# Reshaping a minibinder for Pseudomonas outer membrane protein A

The starting design was a 94-residue minibinder built from strands and helices, and modeling could not place it reliably on its target, outer membrane protein A from Pseudomonas. The target sequence given here may represent a single domain of that protein.

Target sequence: MSTPDIGKIIIAGHADQLGDPQGNMQVSRQRAQTIKTYLVGKGVPGELVEAIGEGSTRPLVKCDMQQPRARLIQCLEPNRRVEIEVRALN

Starting design: QEIELDDEEIKSVRVEIEVKTEDGITVRFTLIYFIRNGEEYFRLIFYEDSLEKLTFKDLSNIVSNFERYYEIFLEMLRKGEEEPYFVINLEDDQ

Folding the sequences together gives this model.
């Protein structure tokens, strides 16, 4: 195969704990799908790319949920993210 | 899944990358390289606040350039840098 040496790509969307769990799952999944669409559009075979939503189930940071909401939203910012994991061939 | 940033791999190096968009917005993301069971992996972490500031074009450019970021990362490792940091301007694709 004359394509790039990219073995597998996993795109995981994440949300913070605020809001509805089903809504968080939907947003996280949609964001991951957007990135998958970009990669496939750049020529990566779709079977190498998996887009998943994790909702709020895998936080990077824990925040005091009793602090003022504006500060809580800022504290939770690292949890609102997309992770792209690429496994190289060889 | 706690292993994404953890210590089971022989080498785990983290790089923070700042990208300046054509509109002058600074976007920061993290590149992580690690080895697991003899296989090489790298991971890009984009934070939502930065993603919301990106245009569709900017996001596409960042994703399209991830192999370039990986090569720069490998070069820094060869020079012995443990926590390299670099800035890339998207309007300048040098």
């Amino acid at each position: 195969m004359s394509t790039p040496d990219i073995g597998k790509i996993i795109i995981a969307g994440h949300a913070d704990q605020l809001g509805d769990p089903q809504g968080n799952m939907q947003v996280s999944r949609q964001r991951a799908q957007t990135i998958k669409t970009y990669l496939v559009g750049k020529g990566v075979p779709g079977e190498l790319v998996e887009a998943i939503g994790e909702g709020s189930t895998r936080p990077l940071v824990k925040c005091d949920m009793q602090q003022p909401r504006a500060r809580l939203i800022q504290c939770l910012e690292p949890n609102r993210r997309v992770e792209i994991e690429v496994r190289a061939l060889n | 899944q706690e292993i994404e940033l953890d210590d089971e791999e022989i080498k785990s190096v983290r790089v923070e990358i700042e990208v300046k968009t054509e509109d002058g917005i600074t976007v920061r993301f993290t590149l992580i390289y690690f080895i697991r069971n003899g296989e090489e992996y790298f991971r890009l972490i984009f934070y939502e606040d930065s993603l919301e500031k990106l245009t569709f074009k900017d996001l596409s450019n960042i994703v399209s350039n991830f192999e370039r970021y990986y090569e720069i990362f490998l070069e820094m490792l060869r020079k012995g840098e443990e926590e390299p940091y670099f800035v890339i301007n998207l309007e300048d694709d040098q």

All structures and binding effects described here were predicted by computation, not measured in a laboratory. Each round changed the parent sequence, meaning the best binder so far, and was judged against it.

## Round 1

The first variant combined E to Y at position 40 and F to Y at position 42, both in strand 3, with L to F at position 59 in helix 2. The old residues had no dependable contacts to inspect. Carrying these changes, the binder was predicted to attach about as firmly as before, and the parent sequence stayed.

Binder Y40 and Y42 formed backbone hydrogen bonds with target A88 and V86, respectively, and Y42 also leaned on V86. F59 found no lasting partner. This strand pairing apparently was not enough to bring a gain.

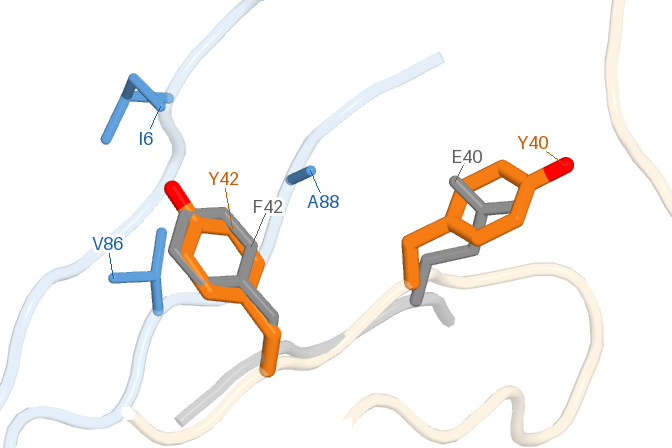
F to Y at position 42 and E to Y at position 40 near target V86 and A88, with old side chains gray, new ones orange and target residues blue. Throughout, dashed lines are the polar contacts of just the one model drawn; a bond that most other predictions lack is treated as absent in the text.

## Round 2

I to W at position 45, in strand 3, came with E to R at position 48, in helix 1. Neither old residue had a known partner. When this pair was modeled, the complex was destabilized, and both changes were dropped.

The binder's placement remained uncertain, so contacts could not show whether the added bulk or the reversed charge mattered.

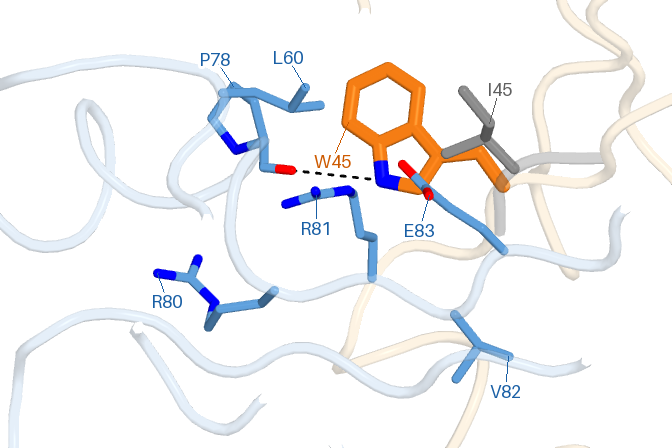
I to W at position 45, with target R81, V82 and E83.

## Round 3

Strand 3, whose contacts in the parent sequence were undefined, received R to H at position 43 and F to E at position 46. In this variant, predicted recognition of the target was poorer, and it was set aside.

No reliable arrangement emerged. Losing a positive charge or trading an aromatic ring for an acid might each have contributed.

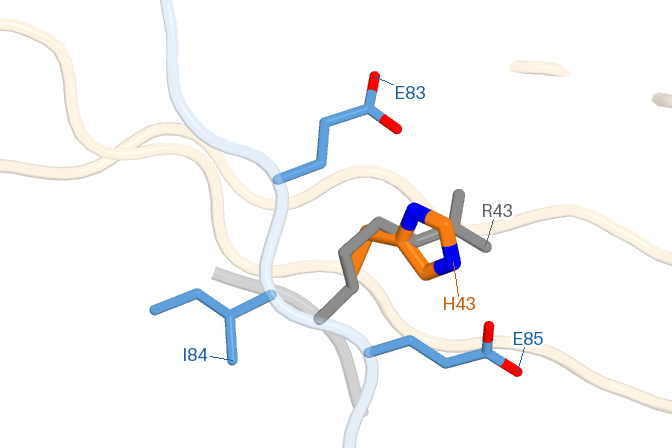
R to H at position 43, with target E83, I84 and E85.

## Round 4

E to F at position 39 and Y to L at position 41, in strand 3, accompanied E to Q at position 48, in helix 1. What the old residues touched was unknown. With all three, the binder was expected to hold on about equally well, so none was kept.

The variant also lacked a settled position, leaving the result unexplained.

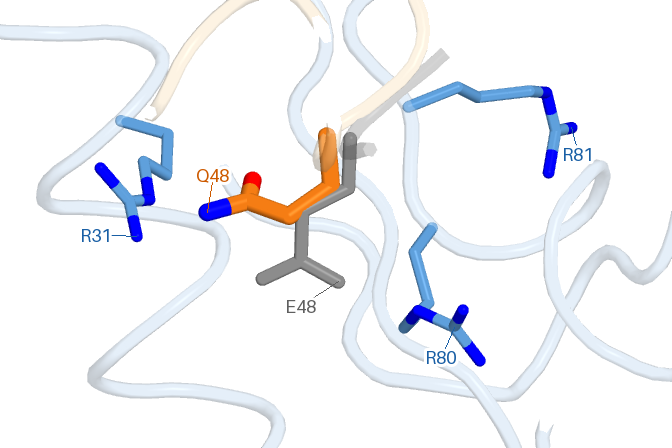
E to Q at position 48, with target R31, R80 and R81.

## Round 5

F to N at position 46 replaced a strand 3 ring, whose partners were uncertain, with a small amide. When it was modeled, the stability of the complex was essentially unaffected, and the parent sequence remained.

Binder N46 paired its backbone with that of target V82. Such a hydrogen bond uses no side-chain atoms, so it said little about the value of asparagine.

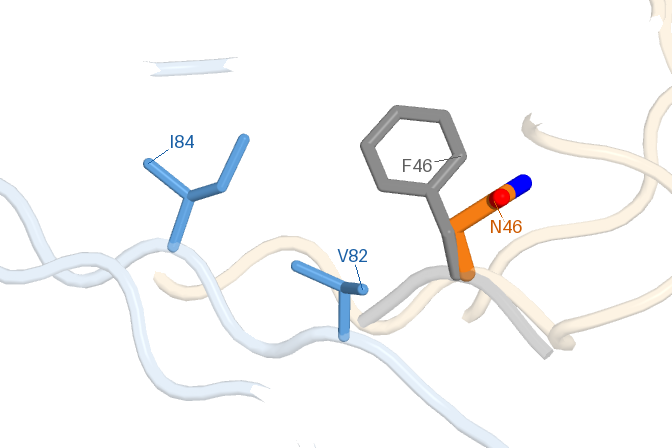
F to N at position 46, with target V82 and I84.

## Round 6

E to R at position 52 reversed a charge in helix 1, at a site with no established contacts. Computed recognition in this variant roughly equaled that of the parent sequence, and the change was left behind.

The binder still had no trustworthy placement from which to draw a reason.

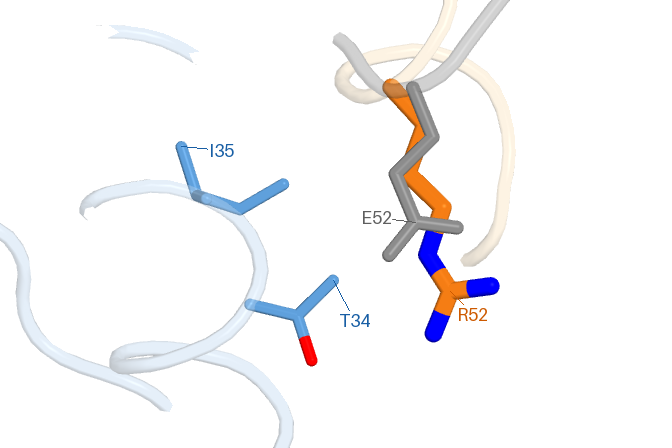
E to R at position 52, with target T34 and I35 and the old binder overlaid on the new pose.

## Round 7

F to I at position 56 exchanged an aromatic ring in helix 2, its contacts unresolved, for a smaller, branched side chain. Carrying isoleucine, the binder was predicted to attach far more firmly, and it became the parent sequence.

The binder now sat in a defined position, with I56 against Y38 on a target helix. Since both side chains were hydrophobic, the gain probably came from shape: the rigid ring may have kept the helices from settling together.

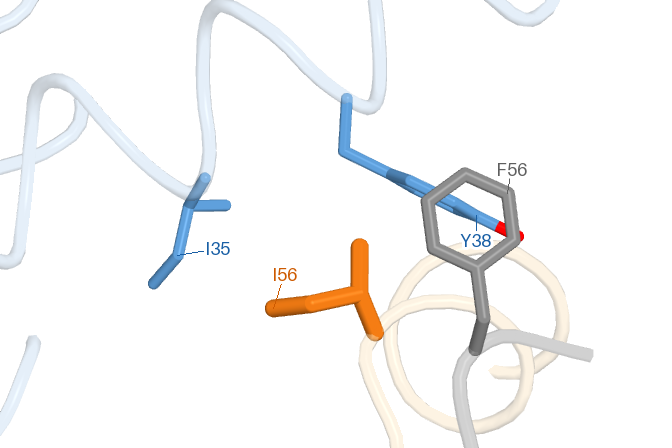
F to I at position 56, with target I35 and Y38 and the old binder overlaid on the new pose.

## Round 8

This round combined I to E at position 25 in strand 2, Y to G at position 47 in strand 3, and K to E at position 57 in helix 2. Binder I25 had no lasting target contact, Y47 rested on target P78, and K57 had a backbone hydrogen bond to target Y38. When the three were modeled, the complex was stabilized, and all were carried forward.

Binder E25 remained unengaged, G47 grazed target R80 and R81, and E57 lay against target Y38. Glycine may have eased the turn from strand into helix, but no change was tested alone.

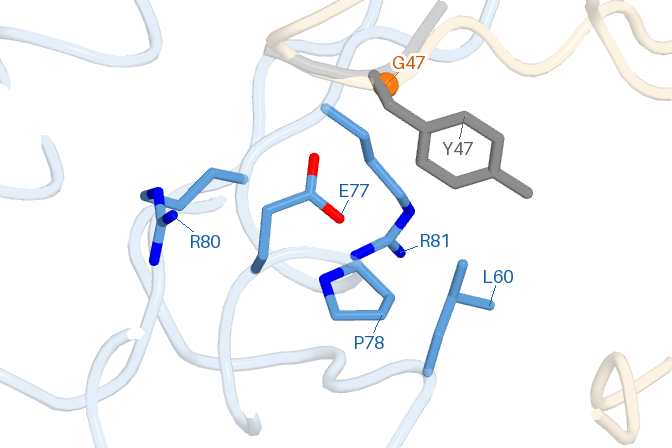
Y to G at position 47, with target P78, R80 and R81.

## Round 9

Helix 2 received I to L at position 56 and Y to F at position 70. Binder I56 had touched target Y38, while Y70 had no regular partner. In this variant, predicted recognition improved, making it the new parent sequence.

L56 reached target T34 and I35 as well as Y38, and F70 stayed out of the interface. Packing was lost between binder L51 and target R31, and between binder E57 and target Y38. Leucine branches farther from the backbone than isoleucine and plausibly covered the target helix better, although an indirect contribution from F70 remained possible.

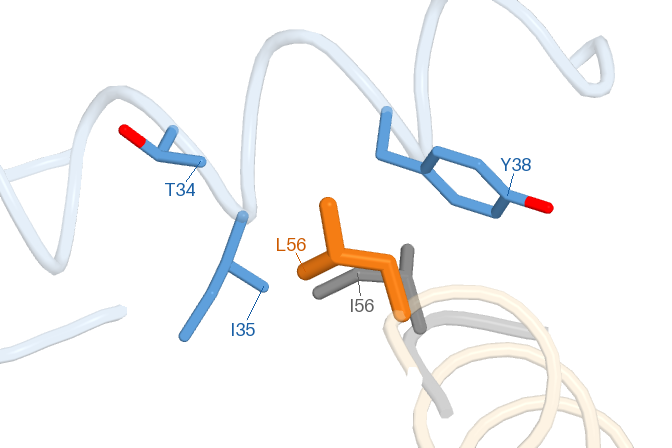
I to L at position 56, with target T34, I35 and Y38.

## Round 10

L to I at position 59 was paired with F to Y at position 73, both in helix 2. Binder L59 had rested on target I35, and F73 had no persistent target contact. With this pair, the binder was expected to attach more firmly, and both changes were kept.

I59 still met target I35, Y73 remained unengaged, and binder V63 gained contact with target I84. A subtle repacking of the helix could have explained the gain, though either change might have caused it.

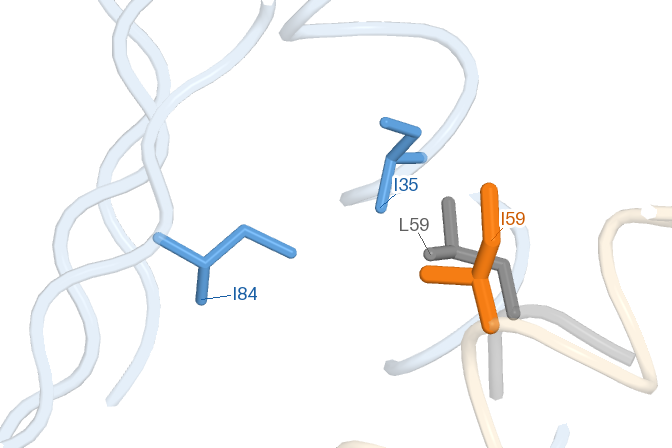
L to I at position 59, with target I35 and I84.

## Round 11

F to K at position 42 put a flexible, charged side chain into strand 3. Binder F42 had shared a backbone hydrogen bond with target V86 and packed against target A88. When lysine was modeled, the complex was greatly destabilized, so phenylalanine stayed.

The bond to V86 survived, but the packing on A88 did not. Also lost were binder E39's salt bridge to target R87, binder E40's backbone bond to target A88, and binder F34's contact with target E85. The ring had probably helped hold this end of the strand in place.

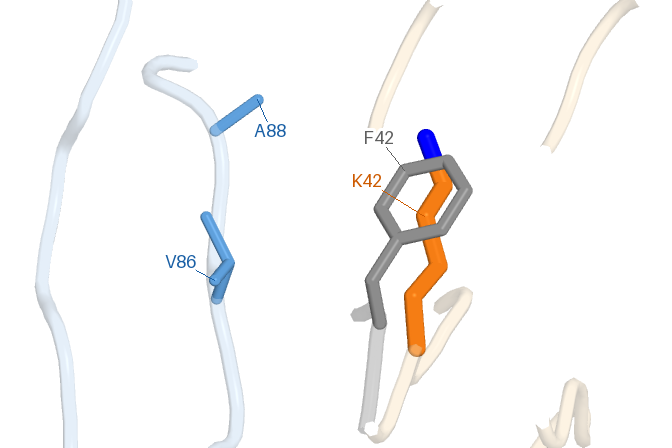
F to K at position 42, with target V86 and A88.

## Round 12

F to Q at position 46 altered a strand 3 residue that had paired with the backbone of target V82 and rested on target I84. Predicted recognition in the glutamine variant was far poorer, and it was discarded.

The binder no longer had a reliable placement, suggesting that the hydrophobic ring served as an anchor. Asparagine, also an amide, had made little difference in round 5, perhaps because that parent sequence had no settled interface to lose.

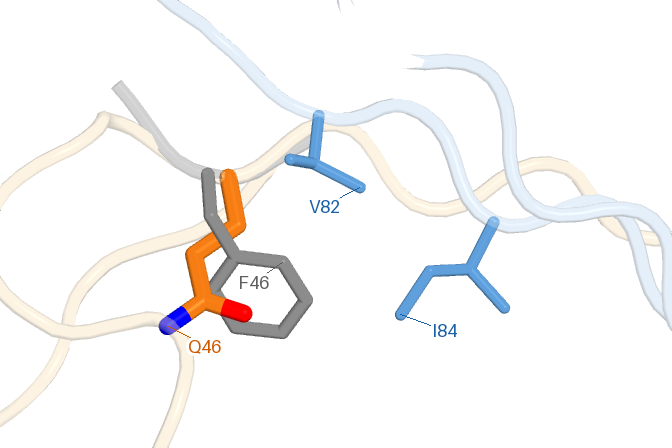
F to Q at position 46, with target V82 and I84.

## Round 13

D to Y at position 49 removed a helix 1 acid that had sat near another negative charge, target E77. Carrying tyrosine, the binder was predicted to attach with about equal firmness, and the parent sequence was retained.

Y49 only brushed E77, while binder L51 gained contact with target R81. Any relief from repulsion may have been offset by the cost of accommodating a large ring.

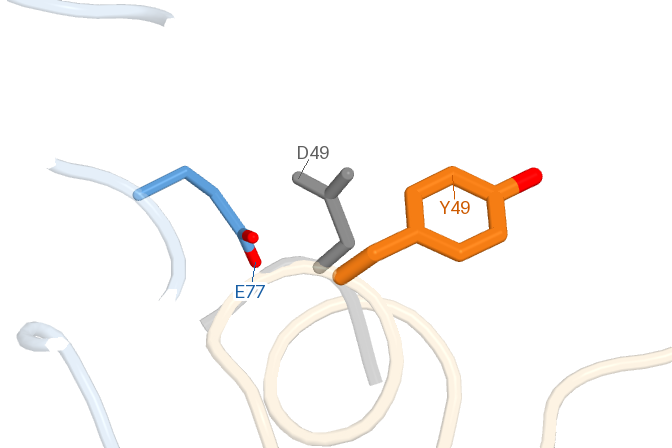
D to Y at position 49, with target E77.

## Round 14

I to A at position 3 shortened a loop residue that had no sustained contact with the target. When it was modeled, the complex was about as stable as before, and the change was not adopted.

A3 likewise stayed out of the interface, which probably explained the result. Binder F34 lost its contact with target E85 at no evident cost.

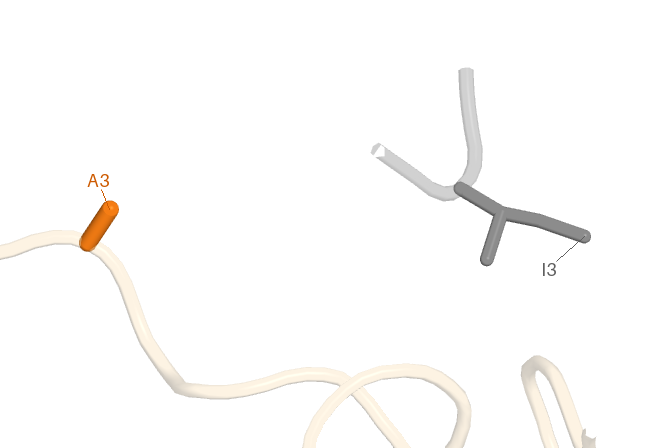
I to A at position 3, with the old binder overlaid on the new pose and no target residue near enough to draw.

## Round 15

L to H at position 56 placed a polar ring in helix 2, where leucine had covered target T34, I35 and Y38. In this variant, computed recognition was poorer than in the parent sequence, which kept its leucine.

H56 touched the same three residues. Binder L51 and E57 gained packing on target R81 and Y38, respectively, while binder E48 approached the like-charged target E77 and binder F34 left target E85. Histidine probably suited this largely hydrophobic patch less well, even with the same neighbors.

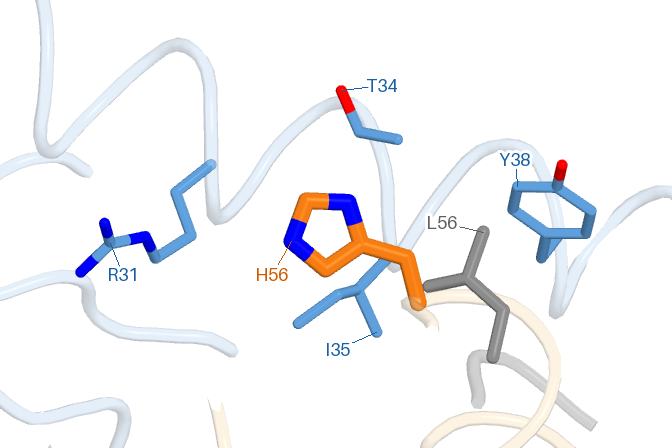
L to H at position 56, with target T34, I35 and Y38.

## Round 16

I to W at position 59 enlarged a helix 2 residue that had rested on target I35. With tryptophan, the binder was expected to attach less firmly, so isoleucine remained.

W59 reached both I35 and I84 of the target, but binder L56 lost target T34 and I35, and binder F34 lost target E85. The large ring seemingly gained its extra contact by pushing a useful neighbor away.

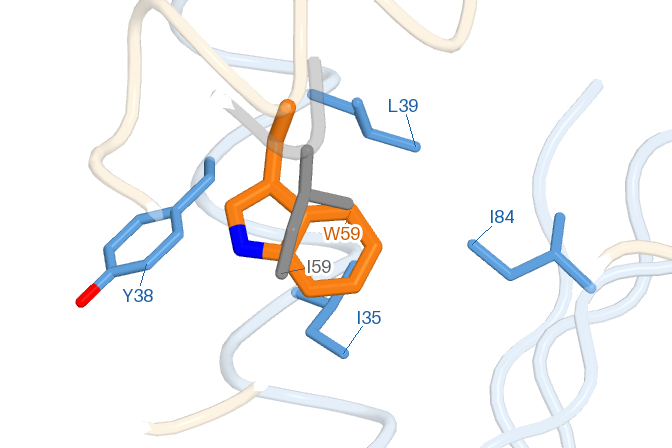
I to W at position 59, with target I35, Y38, L39 and I84.

## Round 17

Strand 3 received Y to R at position 41 and F to I at position 42. Binder Y41 had lain across target E85 and R87, while F42 had bonded to the backbone of target V86 and touched target A88. When the pair was modeled, the complex was destabilized, and neither change was kept.

R41 formed a salt bridge with target E85 but also lay against the positively charged target R87. I42 kept only the backbone bond. Binder F34, E39 and E40 lost the same contacts as in round 11, hinting that removing F42 mattered again, though repulsion at R41 could have contributed.

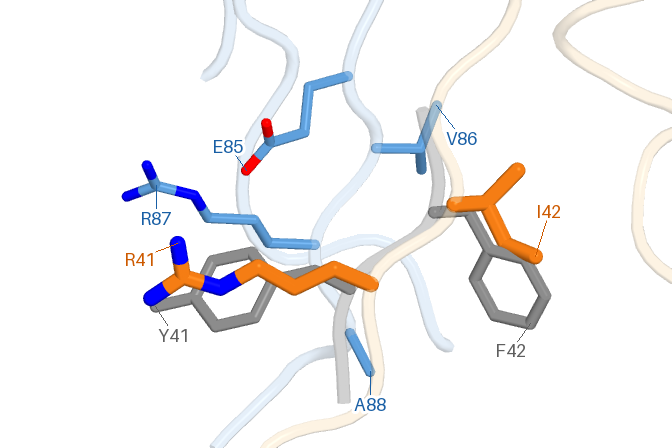
Y to R at position 41 and F to I at position 42, with target E85, V86, R87 and A88.

## Round 18

D to S at position 49 replaced the helix 1 acid near target E77 with a small, neutral side chain. In the serine variant, predicted recognition improved, and it became the parent sequence.

S49 made only glancing contact with E77, and binder F34 parted from target E85. Tyrosine had also removed the charge without a gain, so serine probably helped by relieving repulsion without adding bulk.

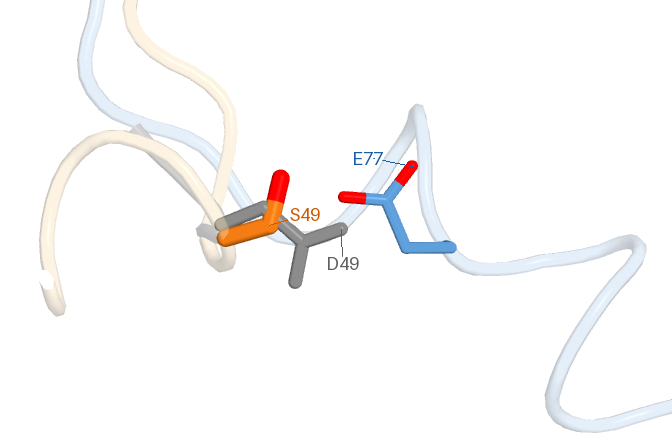
D to S at position 49, with target E77.

## The resulting design and what the target favored

The round 18 variant was the best overall, with a confidently modeled interface and far better predicted binding than the starting design. It carried E25, G47, S49, L56, E57, I59, F70 and Y73.

Final design: QEIELDDEEIKSVRVEIEVKTEDGETVRFTLIYFIRNGEEYFRLIFGESSLEKLTLEDISNIVSNFERYFEIYLEMLRKGEEEPYFVINLEDDQ

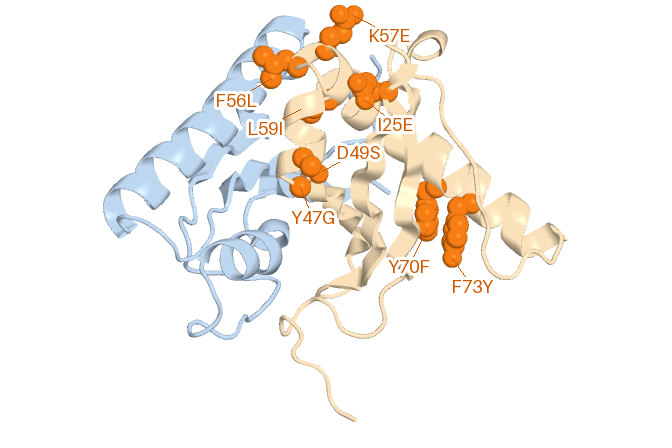
The whole final complex, with the target pale blue, the binder pale orange and side chains that differ from the start as orange spheres.

The predictions favored a binder that paired a strand with the target's own. Binder E40, F42, L44, F46 and E48 made backbone hydrogen bonds to target A88, V86, I84, V82 and R80, respectively. Complementary charges lined this pairing: binder R36 met target E85, R43 met target E83 and E85, E39 met target R87, and E48 met target R80. Binder Y41 lay over target E85 and R87, and binder I45 over target R81 and E83.

Hydrophobic packing completed the modeled interface. Binder L56 and I59 covered the target helix around I35, with binder S60 beside target Y38. Binder L51 touched target R31 and V82, binder F46 and V63 met target I84, and binder F66 met target V86.

Among the side chains tried, the predictions favored phenylalanine at binder positions 42 and 46, medium-sized aliphatic residues at 56 and 59, and a small, neutral residue at 49. Once the binder was seated, they argued against lysine at 42, glutamine at 46, histidine at 56, tryptophan at 59 and an acid beside target E77. Extra contacts alone did not ensure better predicted binding, which appeared to depend on side chains matching the local shape and charge while leaving their neighbors in place.